Mutating a minibinder against a Mariprofundus OB-fold protein

A phenylalanine stood out from one strand of the target, an OB-fold nucleic acid binding domain-containing protein from Mariprofundus, where two helices of a 91-residue minibinder met over its ring. Every structure and binding effect described here was computed, not measured.

Target sequence: MLYIKGKVNSVSLKEPDGKKPFYNVQFAHENDNGSIFTTWCKIYSTKKISIGDELEVQVKVSAWAKDKFQLVGFVN

Starting binder: SAEREAHSNVLTYLQQLFFNPDSVKGRSSKIIRRVVKNLKKVKGKDAKIIIKVIAAQLKSKSANARQYAENILKGLGSKDAKAALKKARAQ

The two are predicted to dock like this:
């Protein structure tokens, strides 16, 4: 199973009509020279996700467009 | 674990390469080397899933994304990576 680990830099709750709520989460990562880069992940969580949380989330890769992929995580 | 960190690093670097491929052109070689290094630590079914994600980019509208995908698969050199390149070239 694939995993993503990071610190939550940004998070927004999405509540689409007739569908499960989820969080759009931006993780921040630091490379060797101190630069920051980010990863976006869609997370279905029964628990609140807050900025500053450090998470290690099991993810699936989902194709939402032909030349793009989406990371989808689940937190119980 | 070291494998879970490799998963996270690969997925992170792949987003950098493929979500805005033209914007990363100047630093793409370094990112590609990091993808290959971390992907060698990923095992079994998980590596196959990631290779499928990379191989899908061989048909990207972006020439840079296609080149990045080719360079990753050539650098990896595994059985699955070679098969993905062969399949994409045959159409």
């Amino acid at each position: 199973m694939l995993y993503i680990k990071g610190k939550v830099n940004s998070v927004s709750l999405k509540e689409p009509d007739g569908k499960k709520p989820f969080y759009n989460v931006q993780f921040a990562h630091e490379n060797d020279n101190g630069s920051i880069f980010t990863t976006w992940c869609k997370i279905y969580s029964t628990k609140k996700i807050s900025i500053g949380d450090e998470l290690e989330v099991q993810v699936k890769v989902s194709a939402w467009a032909k030349d793009k992929f989406q990371l989808v995580g689940f937190v119980n | 674990s070291a494998e879970r960190e490799a998963h996270s690093n690969v997925l992170t670097y792949l987003q950098q390469l493929f979500f805005n491929p033209d914007s990363v052109k100047g630093r793409s070689s370094k990112i590609i080397r990091r993808v290959v290094k971390n992907l060698k630590k990923v095992k079994g079914k998980d590596a196959k899933i990631i290779i499928k994600v990379i191989a899908a980019q061989l048909k990207s509208k972006s020439a840079n994304a296609r080149q990045y995908a080719e360079n990753i698969l050539k650098g990896l050199g595994s059985k699955d990576a070679k098969a993905a390149l062969k399949k994409a070239r045959a159409q």

That phenylalanine was the target's Phe69. Binder helix 1 also ran past the target's Tyr3, Ile4, Lys5 and Phe37, while helix 3 reached its Met1, Leu2 and Val61. Each round mutated the best binder so far, the incumbent, and was judged against it.

1. Binder histidine 7 went to glutamine and arginine 27 to lysine. His7 had hydrogen-bonded to the target's Met1 backbone and rested on Leu2 and Tyr3; Arg27, in a loop, had no lasting contact. For predicted binding, the pair was beneficial, and both mutations were kept. Gln7 bonded to the backbones of both target Met1 and Tyr3, suggesting that a flexible amide, able to donate and accept hydrogen bonds, suited this exposed main chain.

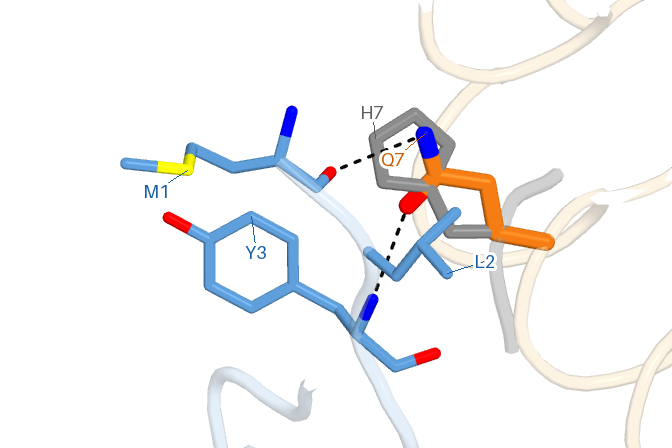
Binder histidine 7 (gray) to glutamine (orange), with target Met1, Leu2 and Tyr3 in blue. Here and below, any dashes link polar atoms that lie close in one sampled model; the text goes by what most predictions agree on, which may be fewer bonds.

2. Binder arginine 4 became leucine and valine 53 became isoleucine. Arg4 had hydrogen-bonded to target Tyr3 and paired with Glu56; Val53 had touched target Val61, Trp64 and Phe69. Modelled affinity diminished versus the incumbent. Ile53 kept the same neighbours, but Leu4 merely leaned on Tyr3, and binder Glu5 lost its salt bridge to target Lys5. The missing polar contacts were a likely cost.

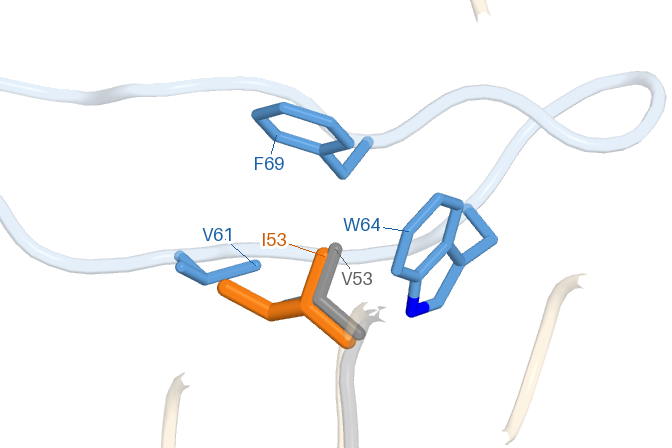
Binder valine 53 to isoleucine, with target Val61, Trp64 and Phe69.

3. The binder mutations were glutamate 5 to proline and serine 60 to alanine. Glu5 had paired with target Lys5, while loop residue Ser60 had grazed target Asp67. When it came to computed binding, things got worse. Ala60 still grazed Asp67, but Pro5 made no steady contact. Proline removed the charge and, lacking a backbone NH, may also have disturbed helix 1.

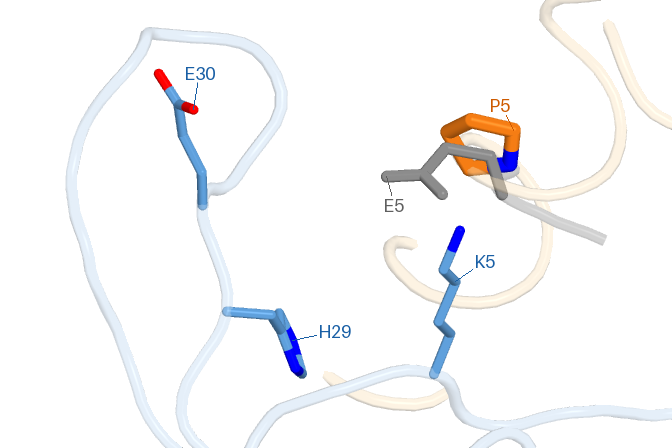
Binder glutamate 5 to proline, with target Lys5, His29 and Glu30.

4. Binder glutamate 5, the partner of target Lys5, went to serine, and aspartate 46 to phenylalanine. Asp46, in helix 3, had touched target Met1 and Leu2, bonding to the Met1 backbone. The mutations compromised predicted affinity. Ser5 hardly reached Lys5, and Phe46 touched only Met1. The lost salt bridge may have mattered, although the bulky ring could have contributed.

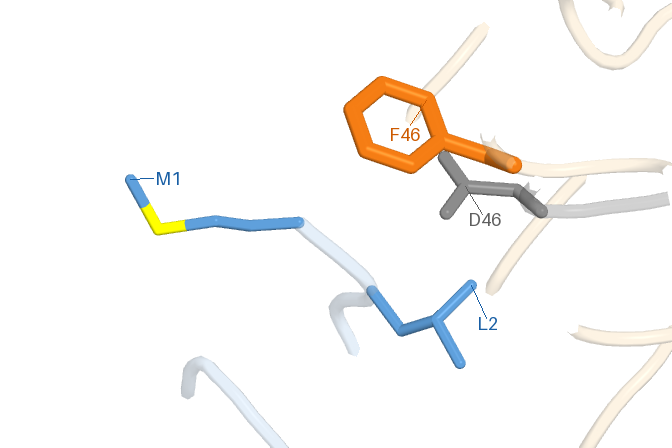
Binder aspartate 46 to phenylalanine, with target Met1 and Leu2.

5. In binder helix 1, leucine 11 went to histidine and leucine 14 to isoleucine. Leu11 had lain against target Ile4 and Leu71, and Leu14 against target Phe69. For predicted binding, the pair was severely harmful. The binder could not be placed reliably, leaving no contacts to interpret. A polar ring among hydrophobic neighbours was one plausible cause, and isoleucine's weaker preference for helices another.

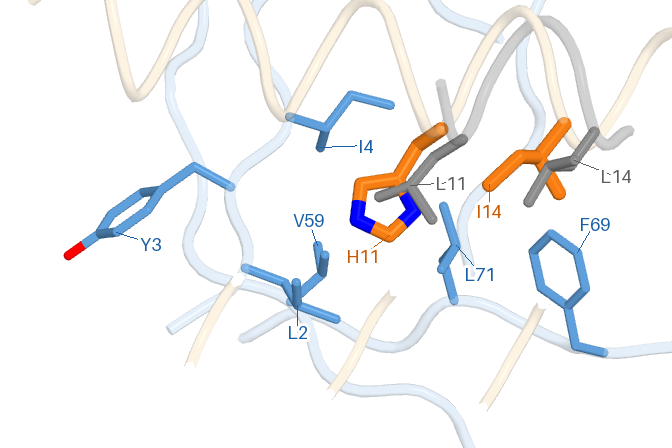
Binder leucine 11 to histidine and leucine 14 to isoleucine, with target Ile4, Phe69 and Leu71.

6. Binder phenylalanine 19 and arginine 34 both became tyrosine. Phe19 had rested on target Lys68 and Phe69; Arg34, in helix 2, had brushed target Asn33. Expected affinity was roughly retained, and the incumbent stayed. Tyr19 only skimmed Lys68 and Tyr34 found no stable partner, but binder Phe18 now met Phe69, perhaps compensating.

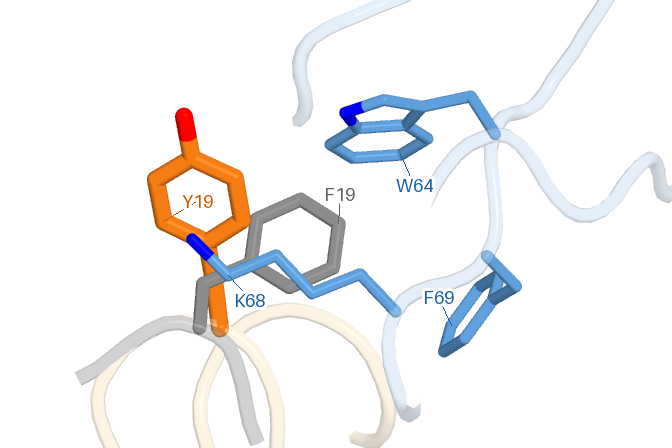
Binder phenylalanine 19 to tyrosine, with target Trp64, Lys68 and Phe69.

7. Binder serine 8 went to glycine and phenylalanine 19 to tryptophan. Ser8 had touched target Ile4 and bonded to the backbones of Tyr3 and Lys5; Phe19 had met target Lys68 and Phe69. With these changes, modelled binding got worse. Gly8 kept only the main-chain bond to Tyr3, and Trp19 made glancing contacts. Losing the serine hydroxyl, loosening the helix or fitting the larger ring poorly could each have been responsible.

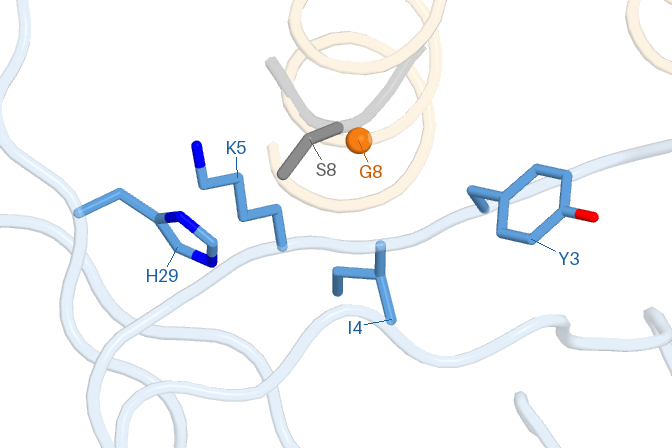
Binder serine 8 to glycine, with target Tyr3, Ile4 and Lys5.

8. Binder glutamate 5 and valine 53 both became alanine. The first had paired with target Lys5, and the second had sat against target Val61, Trp64 and Phe69. The mutations compromised computed affinity. Ala5 lost the salt bridge, Ala53 no longer reached Trp64, and packing around Phe69 rearranged. Both side chains may simply have been too short.

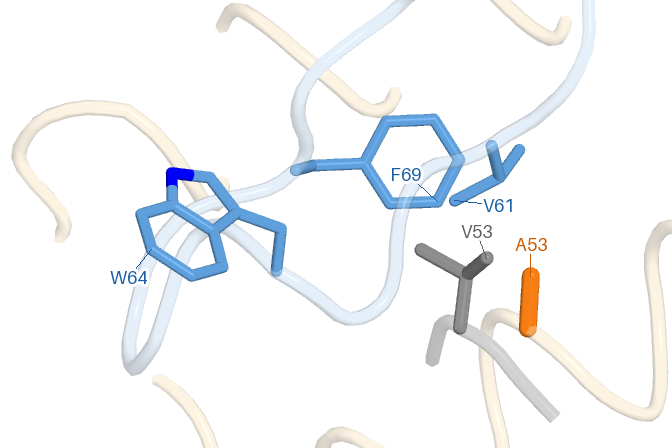
Binder valine 53 to alanine, with target Val61, Trp64 and Phe69.

9. In binder helix 1, threonine 12 went to isoleucine and tyrosine 13 to aspartate. Thr12 had touched target Phe37 and hydrogen-bonded to Thr39; Tyr13 had lain on target Asn31 and Phe37. For predicted binding, the pair was greatly beneficial, and this design became the incumbent. Ile12 nestled among target Ile4, His29, Phe37 and Thr39, while Asp13 had no persistent contact. Filling that largely nonpolar hollow probably outweighed the lost hydrogen bond, although the two mutations were not separated.

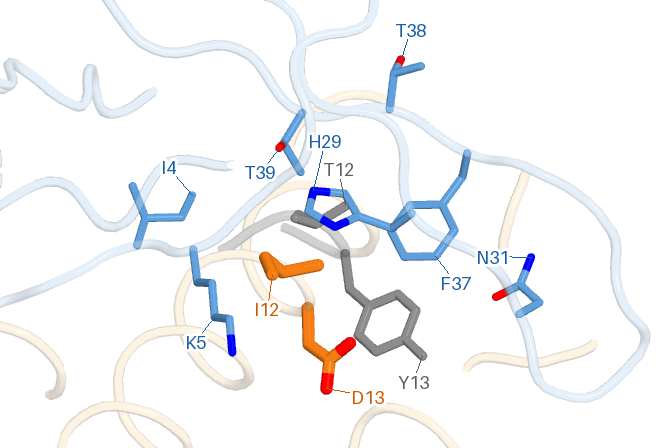
Binder threonine 12 to isoleucine and tyrosine 13 to aspartate, with target Ile4, His29, Asn31, Phe37 and Thr39.

10. Binder serine 8 became threonine and glutamine 16 became proline. Ser8 had sat against the target strand from Tyr3 to Lys5, and Gln16 against target Phe37. Modelled affinity diminished sharply versus the incumbent, and no trustworthy bound arrangement emerged. Proline could have broken helix 1, and threonine's extra methyl could have crowded the strand.

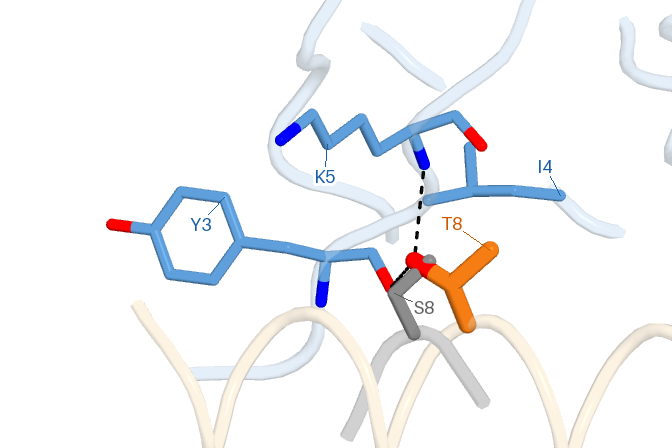
Binder serine 8 to threonine, with target Tyr3, Ile4 and Lys5.

11. Binder isoleucine 12 went back to threonine, and glutamine 57 to asparagine. Ile12 had filled the hollow beside target Phe37; Gln57, in helix 3, had just reached target Asp67. Here, predicted binding got worse. Thr12 touched target His29 and bonded to Thr39 but gave up Ile4 and Phe37. Binder Asn57 and Ser60 engaged Asp67, apparently without making up for the lost hydrophobic packing.

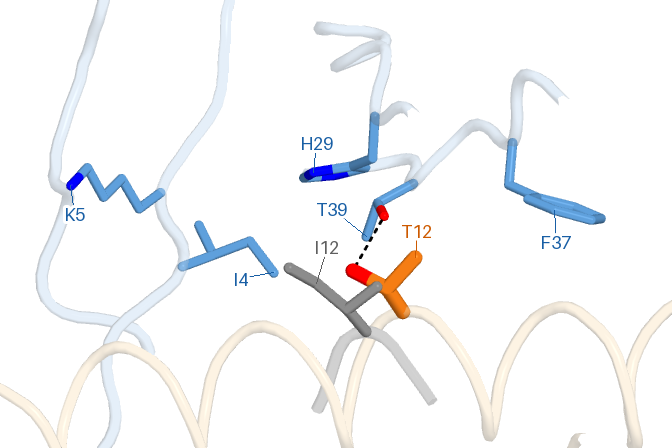
Binder isoleucine 12 to threonine, with target Ile4, His29, Phe37 and Thr39.

12. Binder isoleucine 12 became glutamine and lysine 59 became asparagine. Ile12 had contacted target Ile4, His29, Phe37 and Thr39; Lys59 had no regular partner. The mutations compromised expected affinity. Gln12 lost Ile4 but hydrogen-bonded to target His29 and the Lys5 backbone, while Asn59 stayed unengaged. Burying an amide means stripping away its water, a cost the new bonds probably failed to repay.

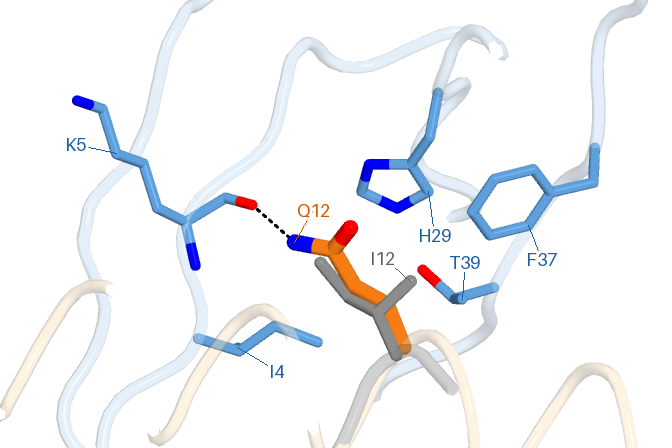
Binder isoleucine 12 to glutamine, with target Ile4, Lys5, His29 and Phe37.

13. Binder leucine 11 went to tryptophan and aspartate 46 to isoleucine. Leu11 had touched target Leu71, and Asp46 had held target Met1 and Leu2. For computed binding, the pair was very harmful. Trp11 reached target Leu2, Val61, Phe69 and Leu71, yet binder Ser8 lost its main-chain bond to target Tyr3, and Ile46 could not bond to Met1. The large indole may have wedged helix 1 away from the strand.

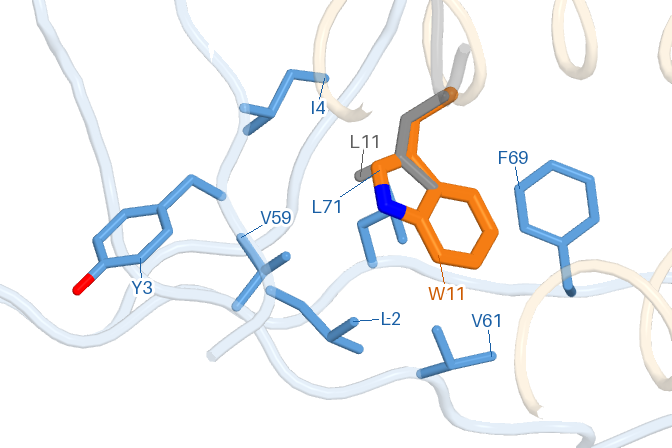
Binder leucine 11 to tryptophan, with target Leu2, Val61, Phe69 and Leu71.

14. Binder arginine 4 became tyrosine and glutamine 15 became serine. Arg4 had bonded to target Tyr3; Gln15 had touched target Thr39 and Phe69 and bonded to the Trp40 backbone. Predicted affinity diminished versus the incumbent. Tyr4 gained a bond to target Glu56, but Ser15 lost the one to Trp40, probably for lack of reach. Binder Gln7 and Ser8 also lost bonds to the target backbone, so either mutation could have been at fault.

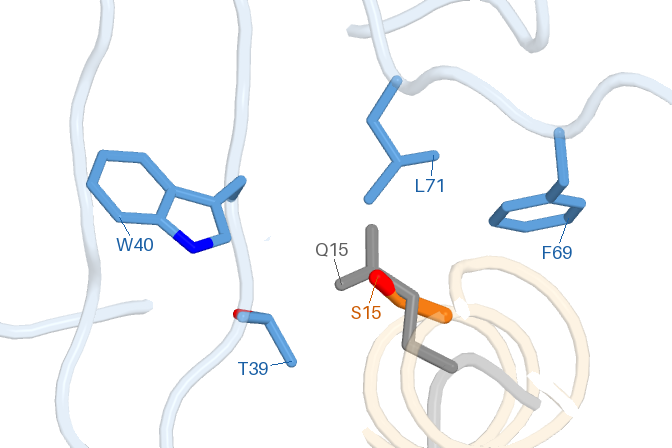
Binder glutamine 15 to serine, with target Thr39, Trp40 and Phe69.

15. Binder lysine 27 went to glutamate and aspartate 46 to glycine. Lys27 had grazed target Asn31; Asp46 had bonded to the target's Met1 backbone and touched Leu2. Modelled binding stayed about where it was, and the incumbent remained. Glu27 had no steady partner and Gly46 only brushed Leu2, suggesting that the aspartate's contacts with the target's chain end were worth little.

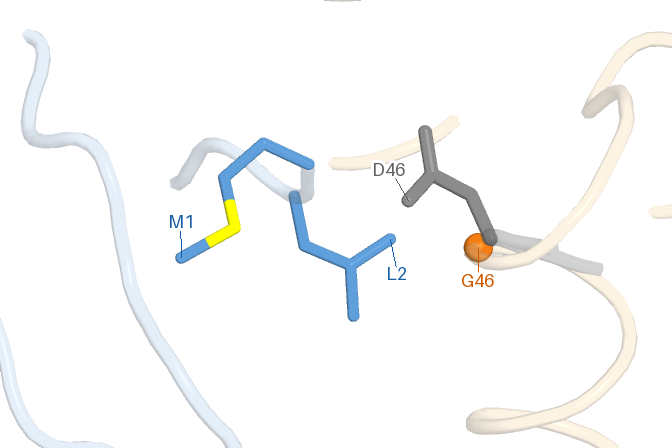
Binder aspartate 46 to glycine, with target Met1 and Leu2.

16. Binder serine 8 became phenylalanine and glutamine 57 became asparagine. Ser8 had bonded to the target backbone at Tyr3 and Lys5; Gln57 had skimmed target Asp67. The mutations badly compromised predicted affinity. Phe8 lay on target Ile4 and Lys5 without either bond, binder Gln7 lost its bond to Tyr3, and Asn57 rested on Asp67. The ring likely held the helix too far from the strand.

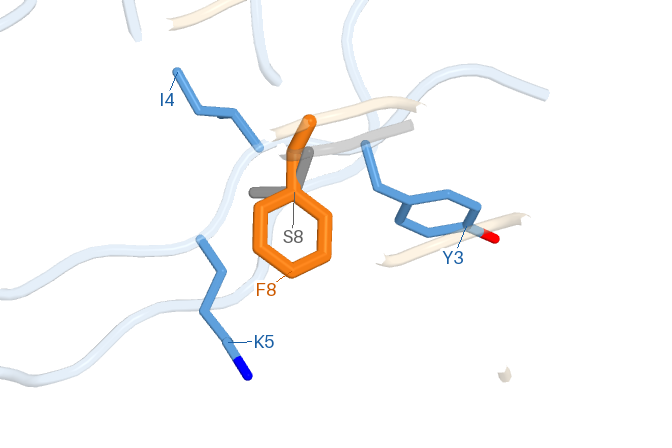
Binder serine 8 to phenylalanine, with target Tyr3, Ile4 and Lys5.

17. Binder serine 8, bonded to that same target strand, went to tryptophan, and glutamine 16, on target Phe37, to isoleucine. For expected binding, the pair was severely harmful. Ile16 kept the Phe37 contact, and Trp8 spread over target Tyr3, Ile4, Lys5 and Glu56 without the backbone bonds. Binder Ile12 lost Ile4 and Phe37, suggesting that bulk at position 8 had unseated the next helical turn.

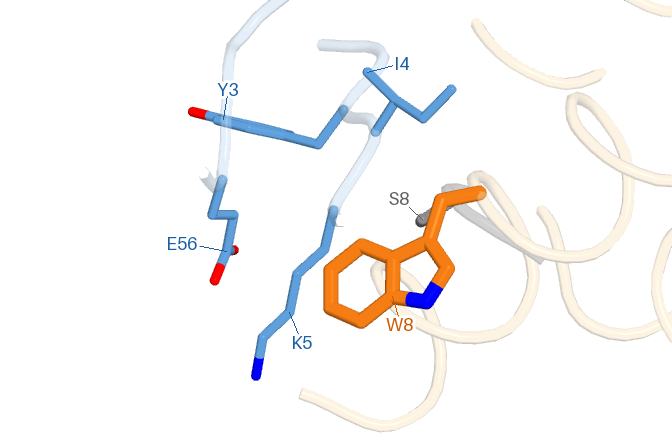
Binder serine 8 to tryptophan, with target Tyr3, Ile4, Lys5 and Glu56.

18. Binder arginine 4 became isoleucine and lysine 30 became tyrosine. Arg4 had hydrogen-bonded to target Tyr3; Lys30, in helix 2, had formed a salt bridge with target Asp32. Computed affinity diminished versus the incumbent. The new isoleucine touched target Tyr3, Lys5 and Glu56 without hydrogen bonding, and Tyr30 held Asp32 by a hydrogen bond alone. Losing either positively charged side chain could have explained the decline.

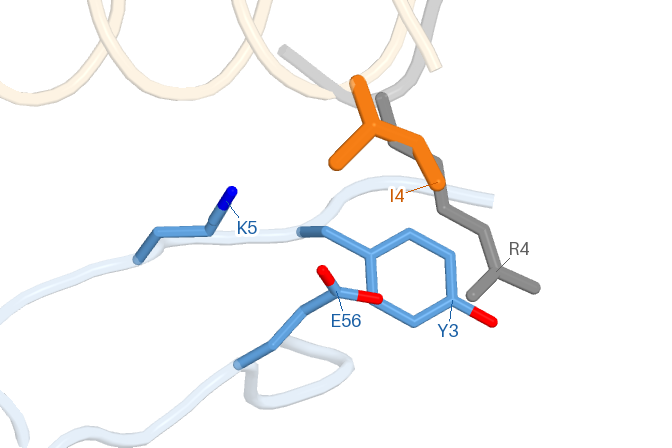
Binder arginine 4 to isoleucine, with target Tyr3, Lys5 and Glu56.

The best design came from round 9 and carried histidine 7 to glutamine, threonine 12 to isoleucine, tyrosine 13 to aspartate and arginine 27 to lysine. It was predicted to bind far better than the start, with a confidently modelled interface.

Final binder: SAEREAQSNVLIDLQQLFFNPDSVKGKSSKIIRRVVKNLKKVKGKDAKIIIKVIAAQLKSKSANARQYAENILKGLGSKDAKAALKKARAQ

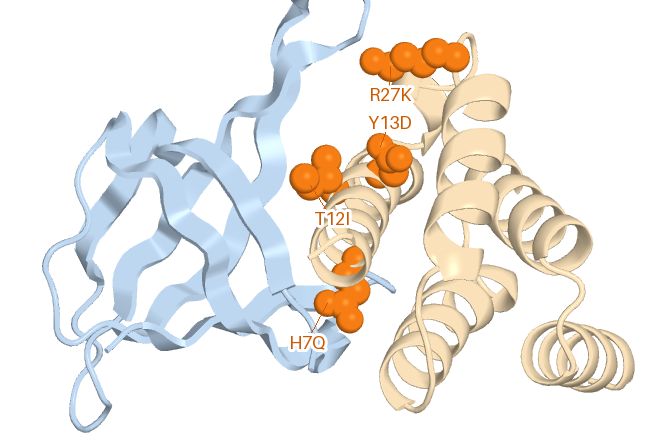
The final complex, with the target pale blue, the binder pale orange and side chains that differ from the start as orange spheres.

Because mutations came in pairs, each position's preference remained an inference. The predictions favored a binder whose first helix lay close against the target's first strand, with a small, hydrogen-bonding serine at position 8 and glutamines at 7 and 15 reaching the target backbone. They favored medium-sized aliphatic side chains at the centre: binder Leu11 against target Leu71, binder Ile12 in the hollow beside target Phe37, and binder Val53 over target Val61 and Phe69. At the rim, they favored keeping binder Arg4, Glu5 and perhaps Lys30, facing target Tyr3, Lys5 and Asp32 respectively, whereas binder Asp46 appeared dispensable. They disfavored proline in helix 1, polar residues at 11 or 12, and large rings at 8 or 11, even when those rings touched more of the target.